The binder covers a surface of helices, strands and connecting loops on the Actinobacteria/chloroflexi VLRF1 release factor domain-containing protein, where aliphatic and aromatic side chains lie among polar and charged ones. The binder itself is a helical miniprotein of 63 residues.

Target sequence: MYQIFLRKIKFYTTKKLISMHLDKDTPVWLSRNSLVNLFSLDEFQKKISTIETFNSNEFKDFKVLDSLASHNNNLIILSSSDYDIYLSLPFPFSKKFTNLQEIVEFIESDLKVILFFIELGSWVIGKIRFKQVLASKRGSRYVKGRHKAGGQSQRRFERNREKWIEEHYKKFIIDINDFFDNNNDIPFCYLAFGEEKVLNDLFKFNFLNKEKFLKRKSSLKNYNSKTLIKASTNIWSSRLYIDTKNAIVKKS

Starting binder sequence: GEEEYLQEFRETLNEALRLSGLSEGRKREVFEKQYEIFKAALADDAEDAMDYLYVVAFLRANV

The two are predicted to dock like this:
């Protein structure tokens, strides 16, 4: 059985099946629509026997599960006799789901999100819903890149660069506080995207609603006018990992 | 191109359905429904459509 999938879809299926079966560190991303379509399959609904919800504080497991939980703080386990599915929804939730349809209803609900993307030198702040930008604010602050090291010249350059980085964060804080002054409706959740070091350094400062933000890793760079509209679809994606027990490798 | 993805869909899903134990009539019904879902997904994001296909094929082959 496993060999049959490898033969016909080797280019894609071997890589994806290996990531779902053999490489536990590579979860699959499914769009909002793809997740809804998957969970609407009659045979899948009949196959899942239990649905359990965990929050990040209850989660102790290894790097694949830790990676999934860091995306959303909550993890759903869909259990069957042949496989388990570990599902990280795009947004936090407090509801205990009892069936797949309730998960579909949550994903299809009209959630509004306040978020920002930040890197050294630029940021984008927004309020979005699925496929729509409701409000936006972009900003930038020049941060000179690193140069070849050279004695006293290098040390002076680094002190100046550190000051520019600090002023970059201060400018962002002005912008996000101003954004909240003009967008005072309460969103479903607050998301902060950036590299871990950048987010950790930013969060040393105070700003409005700081404690409400969930930090998310982002390797995306060069934030621009299209960043928020792309996020309005991409962040509605879920991550799943299938623990196949013995299900993928069938010996006939 | 799009046709390469559609060929991969046909090969992948037909093989999973062959393993499923479904009747020939039921296999045809499933194939036609999944084909329309896959085409719609492919138009939006080919990587997402392929990930969806592989998950569906896995589940069908392990019913």
């Amino acid at each position: 059985m496993y060999q049959i999938f490898l033969r016909k879809i080797k280019f894609y299926t071997t890589k994806k099946l290996i990531s779902m079966h053999l490489d536990k560190d590579t979860p699959v991303w499914l769009s909002r629509n793809s997740l809804v379509n998957l969970f609407s399959l009659d045979e899948f609904q009949k196959k899942i026997s239990t649905i359990e919800t965990f929050n990040s504080n209850e989660f102790k497991d290894f790097k694949v599960l830790d990676s999934l939980a860091s995306h959303n703080n909550n993890l759903i386990i869909l259990s069957s006799s042949d496989y388990d599915i570990y599902l990280s929804l795009p947004f936090p939730f407090s509801k205990k789901f009892t069936n797949l349809q309730e998960i579909v209803e949550f994903i299809e609900s009209d959630l509004k999100v306040i978020l920002f993307f930040i890197e050294l030198g630029s940021w984008v702040i927004g309020k979005i819903r699925f496929k729509q930008v409701l409000a936006s604010k972009r900003g930038s602050r020049y941060v000179k890149g690193r140069h070849k090291a050279g004695g006293q010249s290098q040390r002076r350059f680094e002190r100046n660069r550190e000051k520019w980085i600090e002023e970059h964060y201060k400018k962002f804080i002005i912008d996000i506080n101003d954004f909240f002054d003009n967008n005072n409706d309460i969103p479903f959740c607050y998301l902060a995207f950036g590299e871990e070091k950048v987010l950790n350094d930013l969060f040393k400062f105070n700003f409005l609603n700081k404690e409400k933000f969930l930090k998310r890793k982002s390797s995306l760079k060069n934030y621009n006018s299209k960043t928020l509209i792309k996020a309005s679809t991409n962040i509605w994606s879920s991550r799943l990992y299938i623990d196949t027990k013995n299900a993928i490798v069938k010996k006939s | 191109g799009e046709e390469e993805y559609l060929q991969e869909f046909r090969e992948t899903l037909n093989e999973a359905l062959r393993l499923s134990g479904l009747s020939e009539g039921r296999k045809r019904e499933v194939f036609e429904k999944q084909y329309e879902i896959f085409k719609a997904a492919l138009a939006d994001d080919a990587e997402d459509a392929m990930d969806y296909l592989y998950v569906v094929a896995f589940l069908r082959a392990n019913v």

All structures and effects on binding are computed from models of the interface, not measured. Each variant is made from, and compared with, the working design, meaning the best binder sequence up to that point. Replacements are always in the binder.

Variant 1 is A16E+Y54F. A16, in helix 1, has no lasting contact with the target, whereas Y54, in helix 3, lies against target I9, Y12 and T13. Next to the working design, this variant is predicted to bind worse. It cannot be placed reliably on the target. Either the added charge or the lost hydroxyl could be responsible, and the pairing does not separate them.

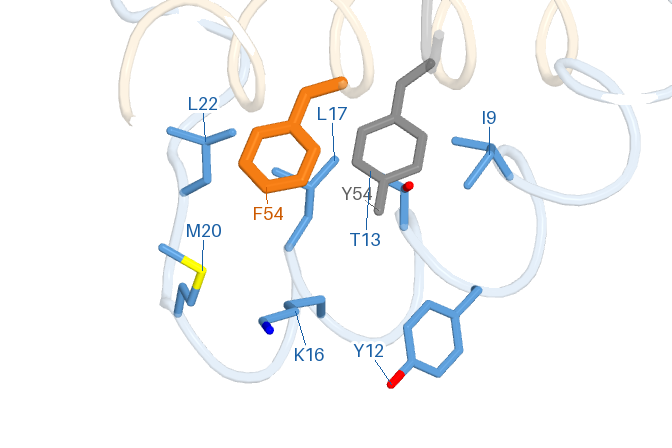
Y54F with target residues including I9, Y12 and T13, showing the old side chain in gray, the new one in orange and the target's residues in blue. Throughout, dashed lines are the polar contacts of just the one model drawn; the text follows the consensus of the predictions, so the two can differ.

Variant 2, T12F+L19M, changes two helix 1 residues, neither in steady contact with the target. The pair is computed to be unfavorable for binding, and no dependable bound arrangement emerges. A bulky ring or a more flexible side chain might disturb the binder's own packing, but the contacts offer no explanation.

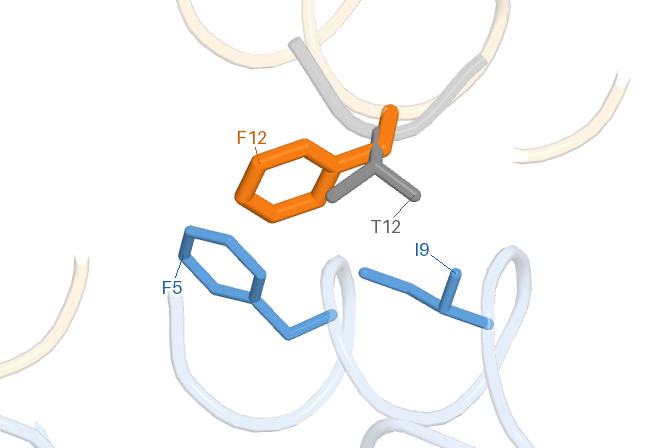
T12F, overlaid on the earlier design's pose, with target F5 and I9.

Variant 3, Y52L, replaces a helix 3 tyrosine that rests on target S34, N37 and L38. The sequence containing Y52L is expected to bind about as tightly as before, so the working design keeps its tyrosine. The binder shifts, and leucine retains only the S34 contact, while binder R26 gains a salt bridge to target D42. That new pairing may offset the reduced packing.

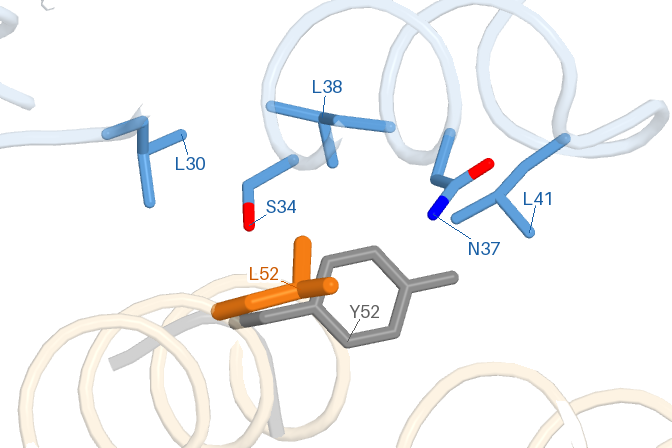
Y52L with target S34, N37 and L38.

Variant 4, Y52H, puts histidine in place of the same tyrosine over target S34, N37 and L38. The replacement compromises predicted affinity and leaves the binder's position uncertain. Since leucine is tolerated and the more polar histidine is not, nonpolar surface probably matters more here than an aromatic ring.

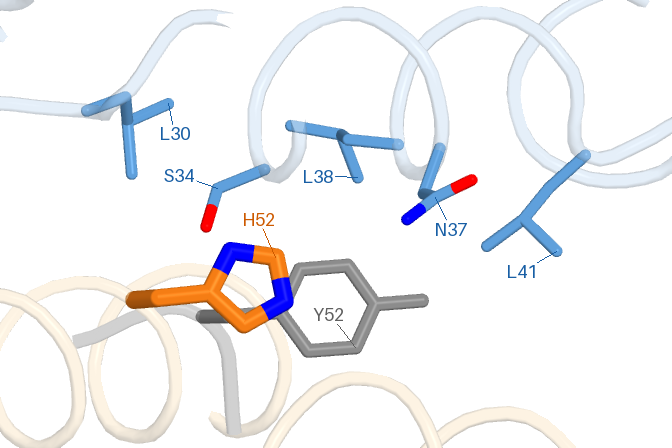
Y52H with target L30, S34, N37, L38 and L41.

Variant 5 is Y5I+D51E. Y5, in helix 1, makes no regular target contact, and D51, in helix 3, sits against target V28. Compared with the working design, the variant binds worse in the model, with no well-defined docking. The longer acid may fit poorly beside V28, or the binder's fold may miss the tyrosine, but neither effect is isolated.

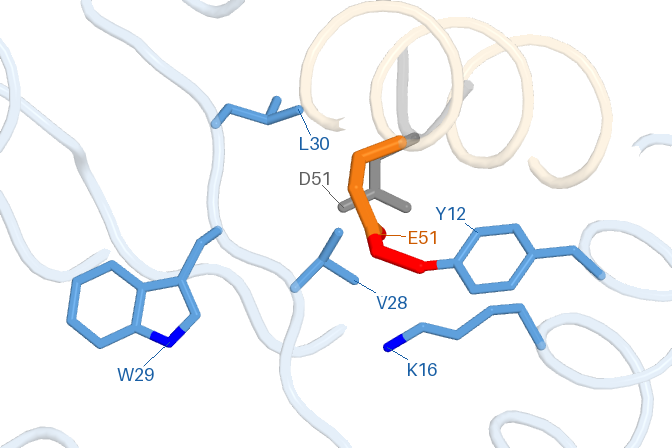
D51E with target V28, W29 and L30.

Variant 6, E47P, alters a glutamate near the start of helix 3 that has no consistent partner on the target. E47P is predicted to be strongly unfavorable for binding, and the complex has no trustworthy geometry. Proline restricts the backbone and removes both the amide hydrogen and the charge, which may disturb the neighboring binder D48 and its hydrogen bonds to target S31 and S34.

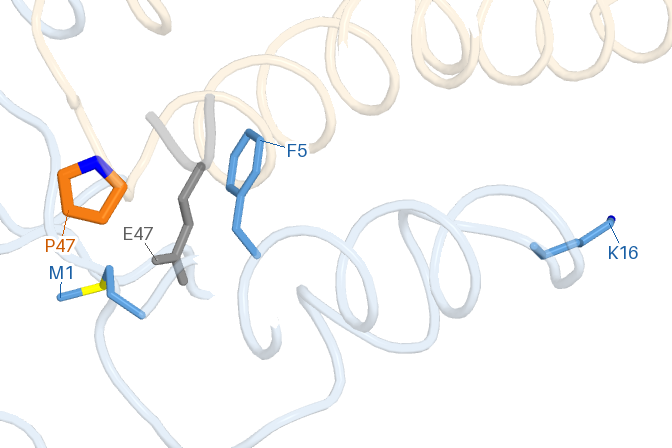
E47P with target M1, F5 and K16.

Variant 7, R18K, exchanges one basic residue for another at a helix 1 position without steady target contact. The sequence containing R18K binds with about unchanged predicted tightness and is not carried forward. Lysine likewise finds no partner. A shift in the pose brings binder L19 against target K15 and binder F58 against target L22, with no evident net benefit.

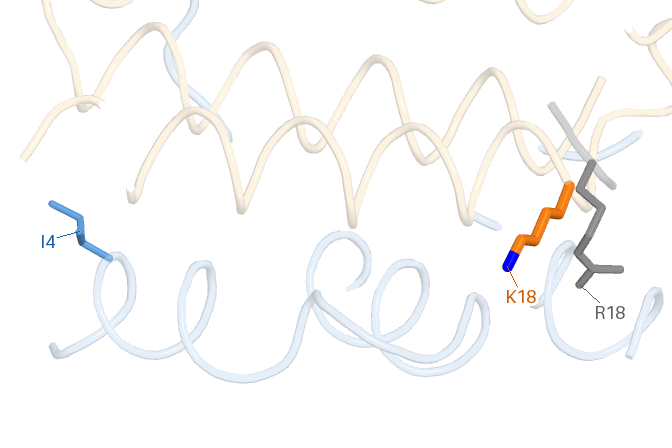
R18K with target I4.

Variant 8, Q34I, replaces a helix 2 glutamine that only grazes target L41. The replacement lowers computed affinity, and the new contacts cannot be assigned with confidence. Isoleucine is nonpolar and branches close to the backbone, so it may suit this site less well than a flexible amide.

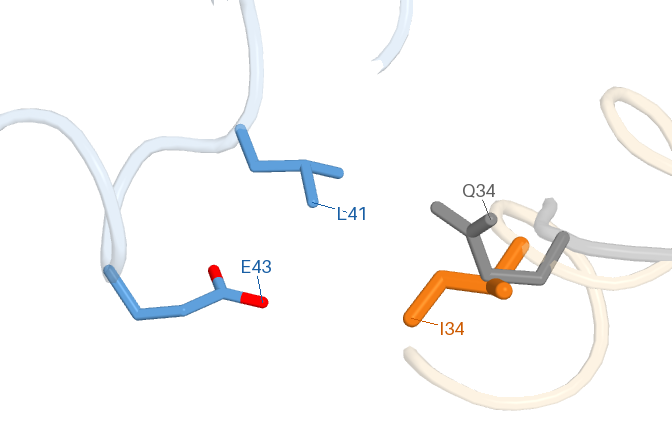
Q34I, overlaid on the earlier design's pose, with target L41 and E43.

Variant 9, Q34K, introduces a positive charge where glutamine brushes target L41. Next to the working design, it is predicted to bind far worse. No reliable pose is obtained. One possible reason is the cost of partly burying a charge beside a leucine.

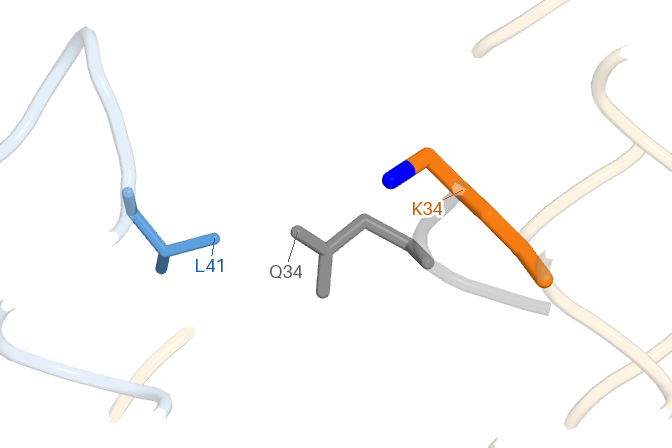
Q34K with target L41.

Variant 10, Q34F, places an aromatic ring at that same marginal contact with target L41. Q34F is unfavorable for modelled binding, and the binder's placement is again uncertain. With branched, charged and aromatic replacements all falling short, glutamine's neutral, polar side chain seems to serve a role that its light contact does not reveal, perhaps within the binder.

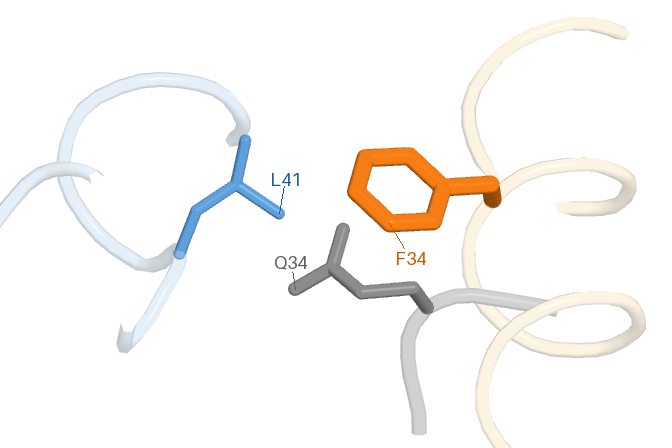
Q34F with target L41.

Variant 11, Y54A, removes the ring that lies against target I9, Y12 and T13. The sequence containing Y54A is expected to bind more loosely and has no clear bound orientation. A methyl group probably cannot cover the surface that tyrosine does. This single replacement supports a role for Y54, although it does not settle whether the hydroxyl matters in variant 1.

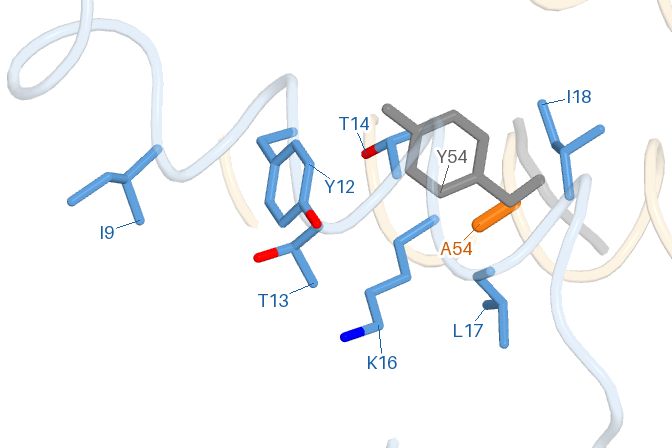
Y54A with target I9, Y12, T13 and nearby residues.

Variant 12, E11W, replaces a helix 1 glutamate that lacks a stable target contact. The replacement boosts predicted affinity and enters the working design. W11 packs against target T14, and the binder repositions so that its L19, Y54 and V55 meet target K15, H21 and I242, respectively. The benefit may come from both the large indole surface and the added packing elsewhere.

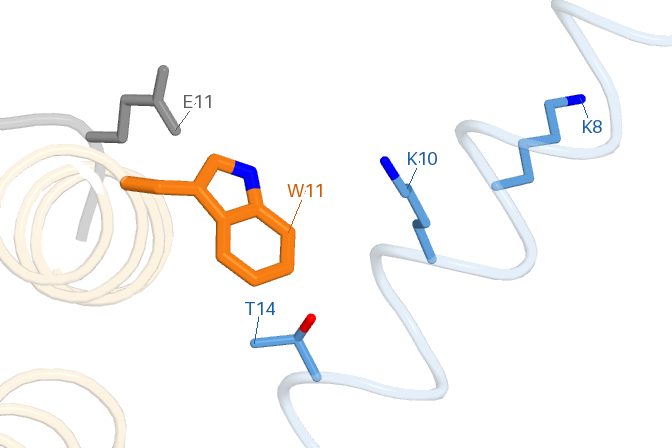
E11W with target K8, K10 and T14.

Variant 13 adds I37L+V56I to the design carrying W11. Binder I37, in helix 2, leans on target N37, while V56, in helix 3, just reaches target L38 and L41. Relative to the working design, the variant is computed to bind far worse, and it adopts no dependable pose. Both replacements preserve hydrophobic character, which suggests that shape or size is tightly constrained at one or both sites.

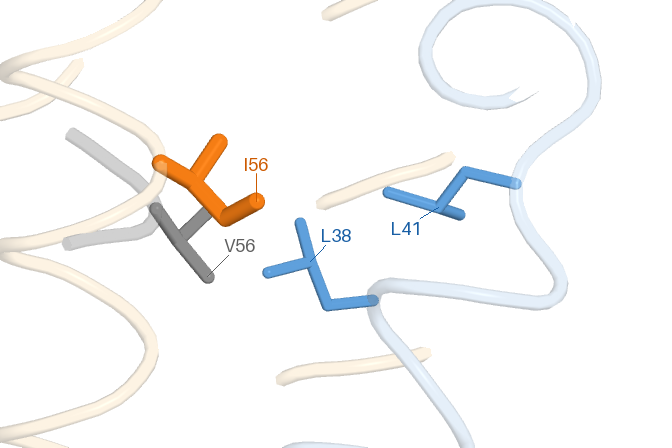
V56I with target L38 and L41.

Variant 14, A57S, adds a hydroxyl to a helix 3 alanine in slight contact with target I18. A57S is predicted to be unfavorable for binding. Serine touches I18 just as lightly, and binder V56 gains packing against target L41. The contacts do not account for the decline, though serine's polarity and lower helix propensity are plausible causes.

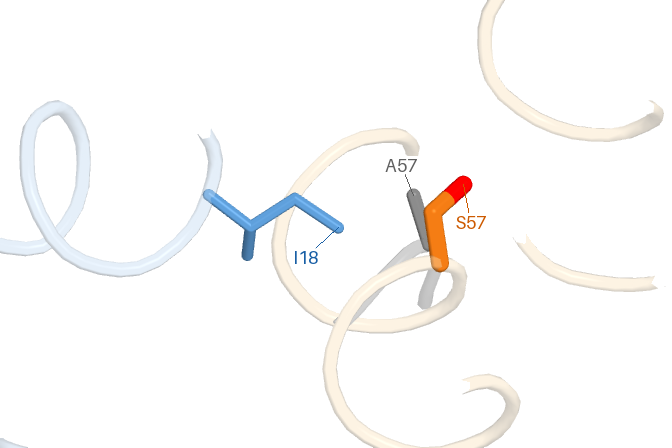
A57S with target I18.

Variant 15, A41L, enlarges a helix 2 alanine that has no persistent target contact. The sequence containing A41L is modelled to bind more tightly and becomes the working design, retaining W11. The new leucine lies against target N33 and S34. As the pose adjusts, binder V55, F58 and L59 lose their contacts with target I242, Y83 and L38, respectively. The longer side chain apparently fills space that alanine leaves open, enough to outweigh those losses.

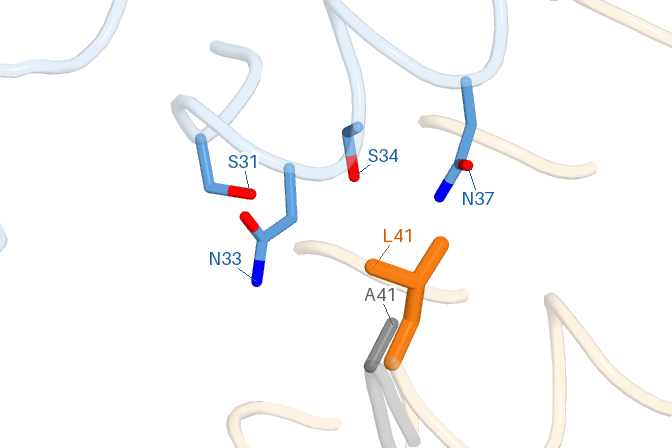
Binder A41L with target S31, N33, S34 and N37.

Variant 16 is D51N+L59I, both in helix 3. In the working design, D51 rests against target V28, and L59 against target F44 and Y83. The pair greatly boosts predicted affinity and is carried forward. N51 keeps the V28 contact and adds a hydrogen bond to the backbone of target W29, while I59 keeps F44 but not Y83. Elsewhere, binder E15 meets target T14, binder D45 packs against target W29, and binder E47 hydrogen-bonds to that tryptophan. A salt bridge between binder R26 and target E43 is lost. Unlike aspartate, asparagine can donate a hydrogen bond and carries no charge to bury, which may let this end of the helix settle against the target strand. Neither replacement is tested alone, however, so the gain belongs to the pair.

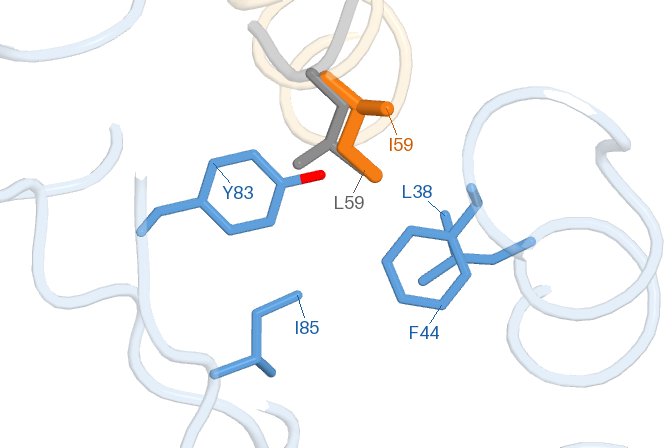
L59I with target L38, F44, Y83 and I85.

The best design overall is E11W+A41L+D51N+L59I. It is predicted to bind far better than the starting sequence, and its interface is modelled with confidence.

Final binder sequence: GEEEYLQEFRWTLNEALRLSGLSEGRKREVFEKQYEIFKALLADDAEDAMNYLYVVAFIRANV

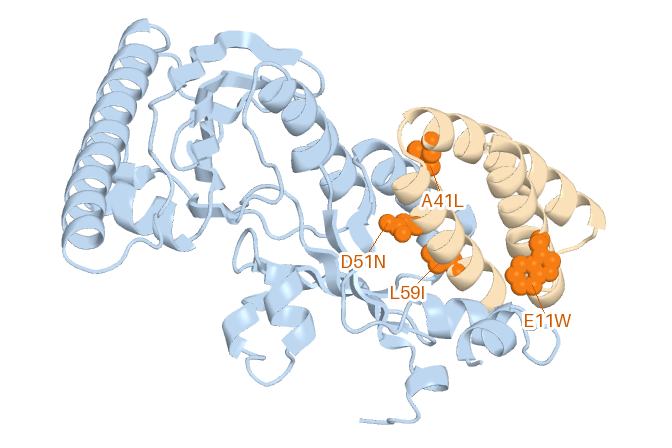
The whole final complex, with the target in pale blue, the binder in pale orange and the side chains that differ from the start as orange spheres.

For this target, the predictions favor an interface carried mainly by helix 3, with a polar end and a largely hydrophobic face. At the polar end, binder D48 hydrogen-bonds to target S31 and S34, E47 engages target W29, and a neutral amide at position 51, favored together with I59, reaches the W29 backbone. Along the face, binder Y52 and V55 cover target L38, V56 meets target L41, I59 meets target F44, and the F58 ring sits among target I18, L22, Y83, I242 and T244. Binder R60 and N62 extend the contact to target E43, K15 and K47. Several of these roles, including those of D48 and F58, rest on modelled contacts alone.

Among the binder positions varied, the predictions favor tyrosine or leucine at 52, tyrosine at 54, alanine at 57 and glutamine at 34. They also favor larger hydrophobic side chains on the supporting helices, leucine at 41 and tryptophan at 11, although W11 is not among the final design's steady contacts. They disfavor proline at 47, histidine at 52, alanine at 54, serine at 57, the combination I37L+V56I, and isoleucine, phenylalanine or especially lysine at 34.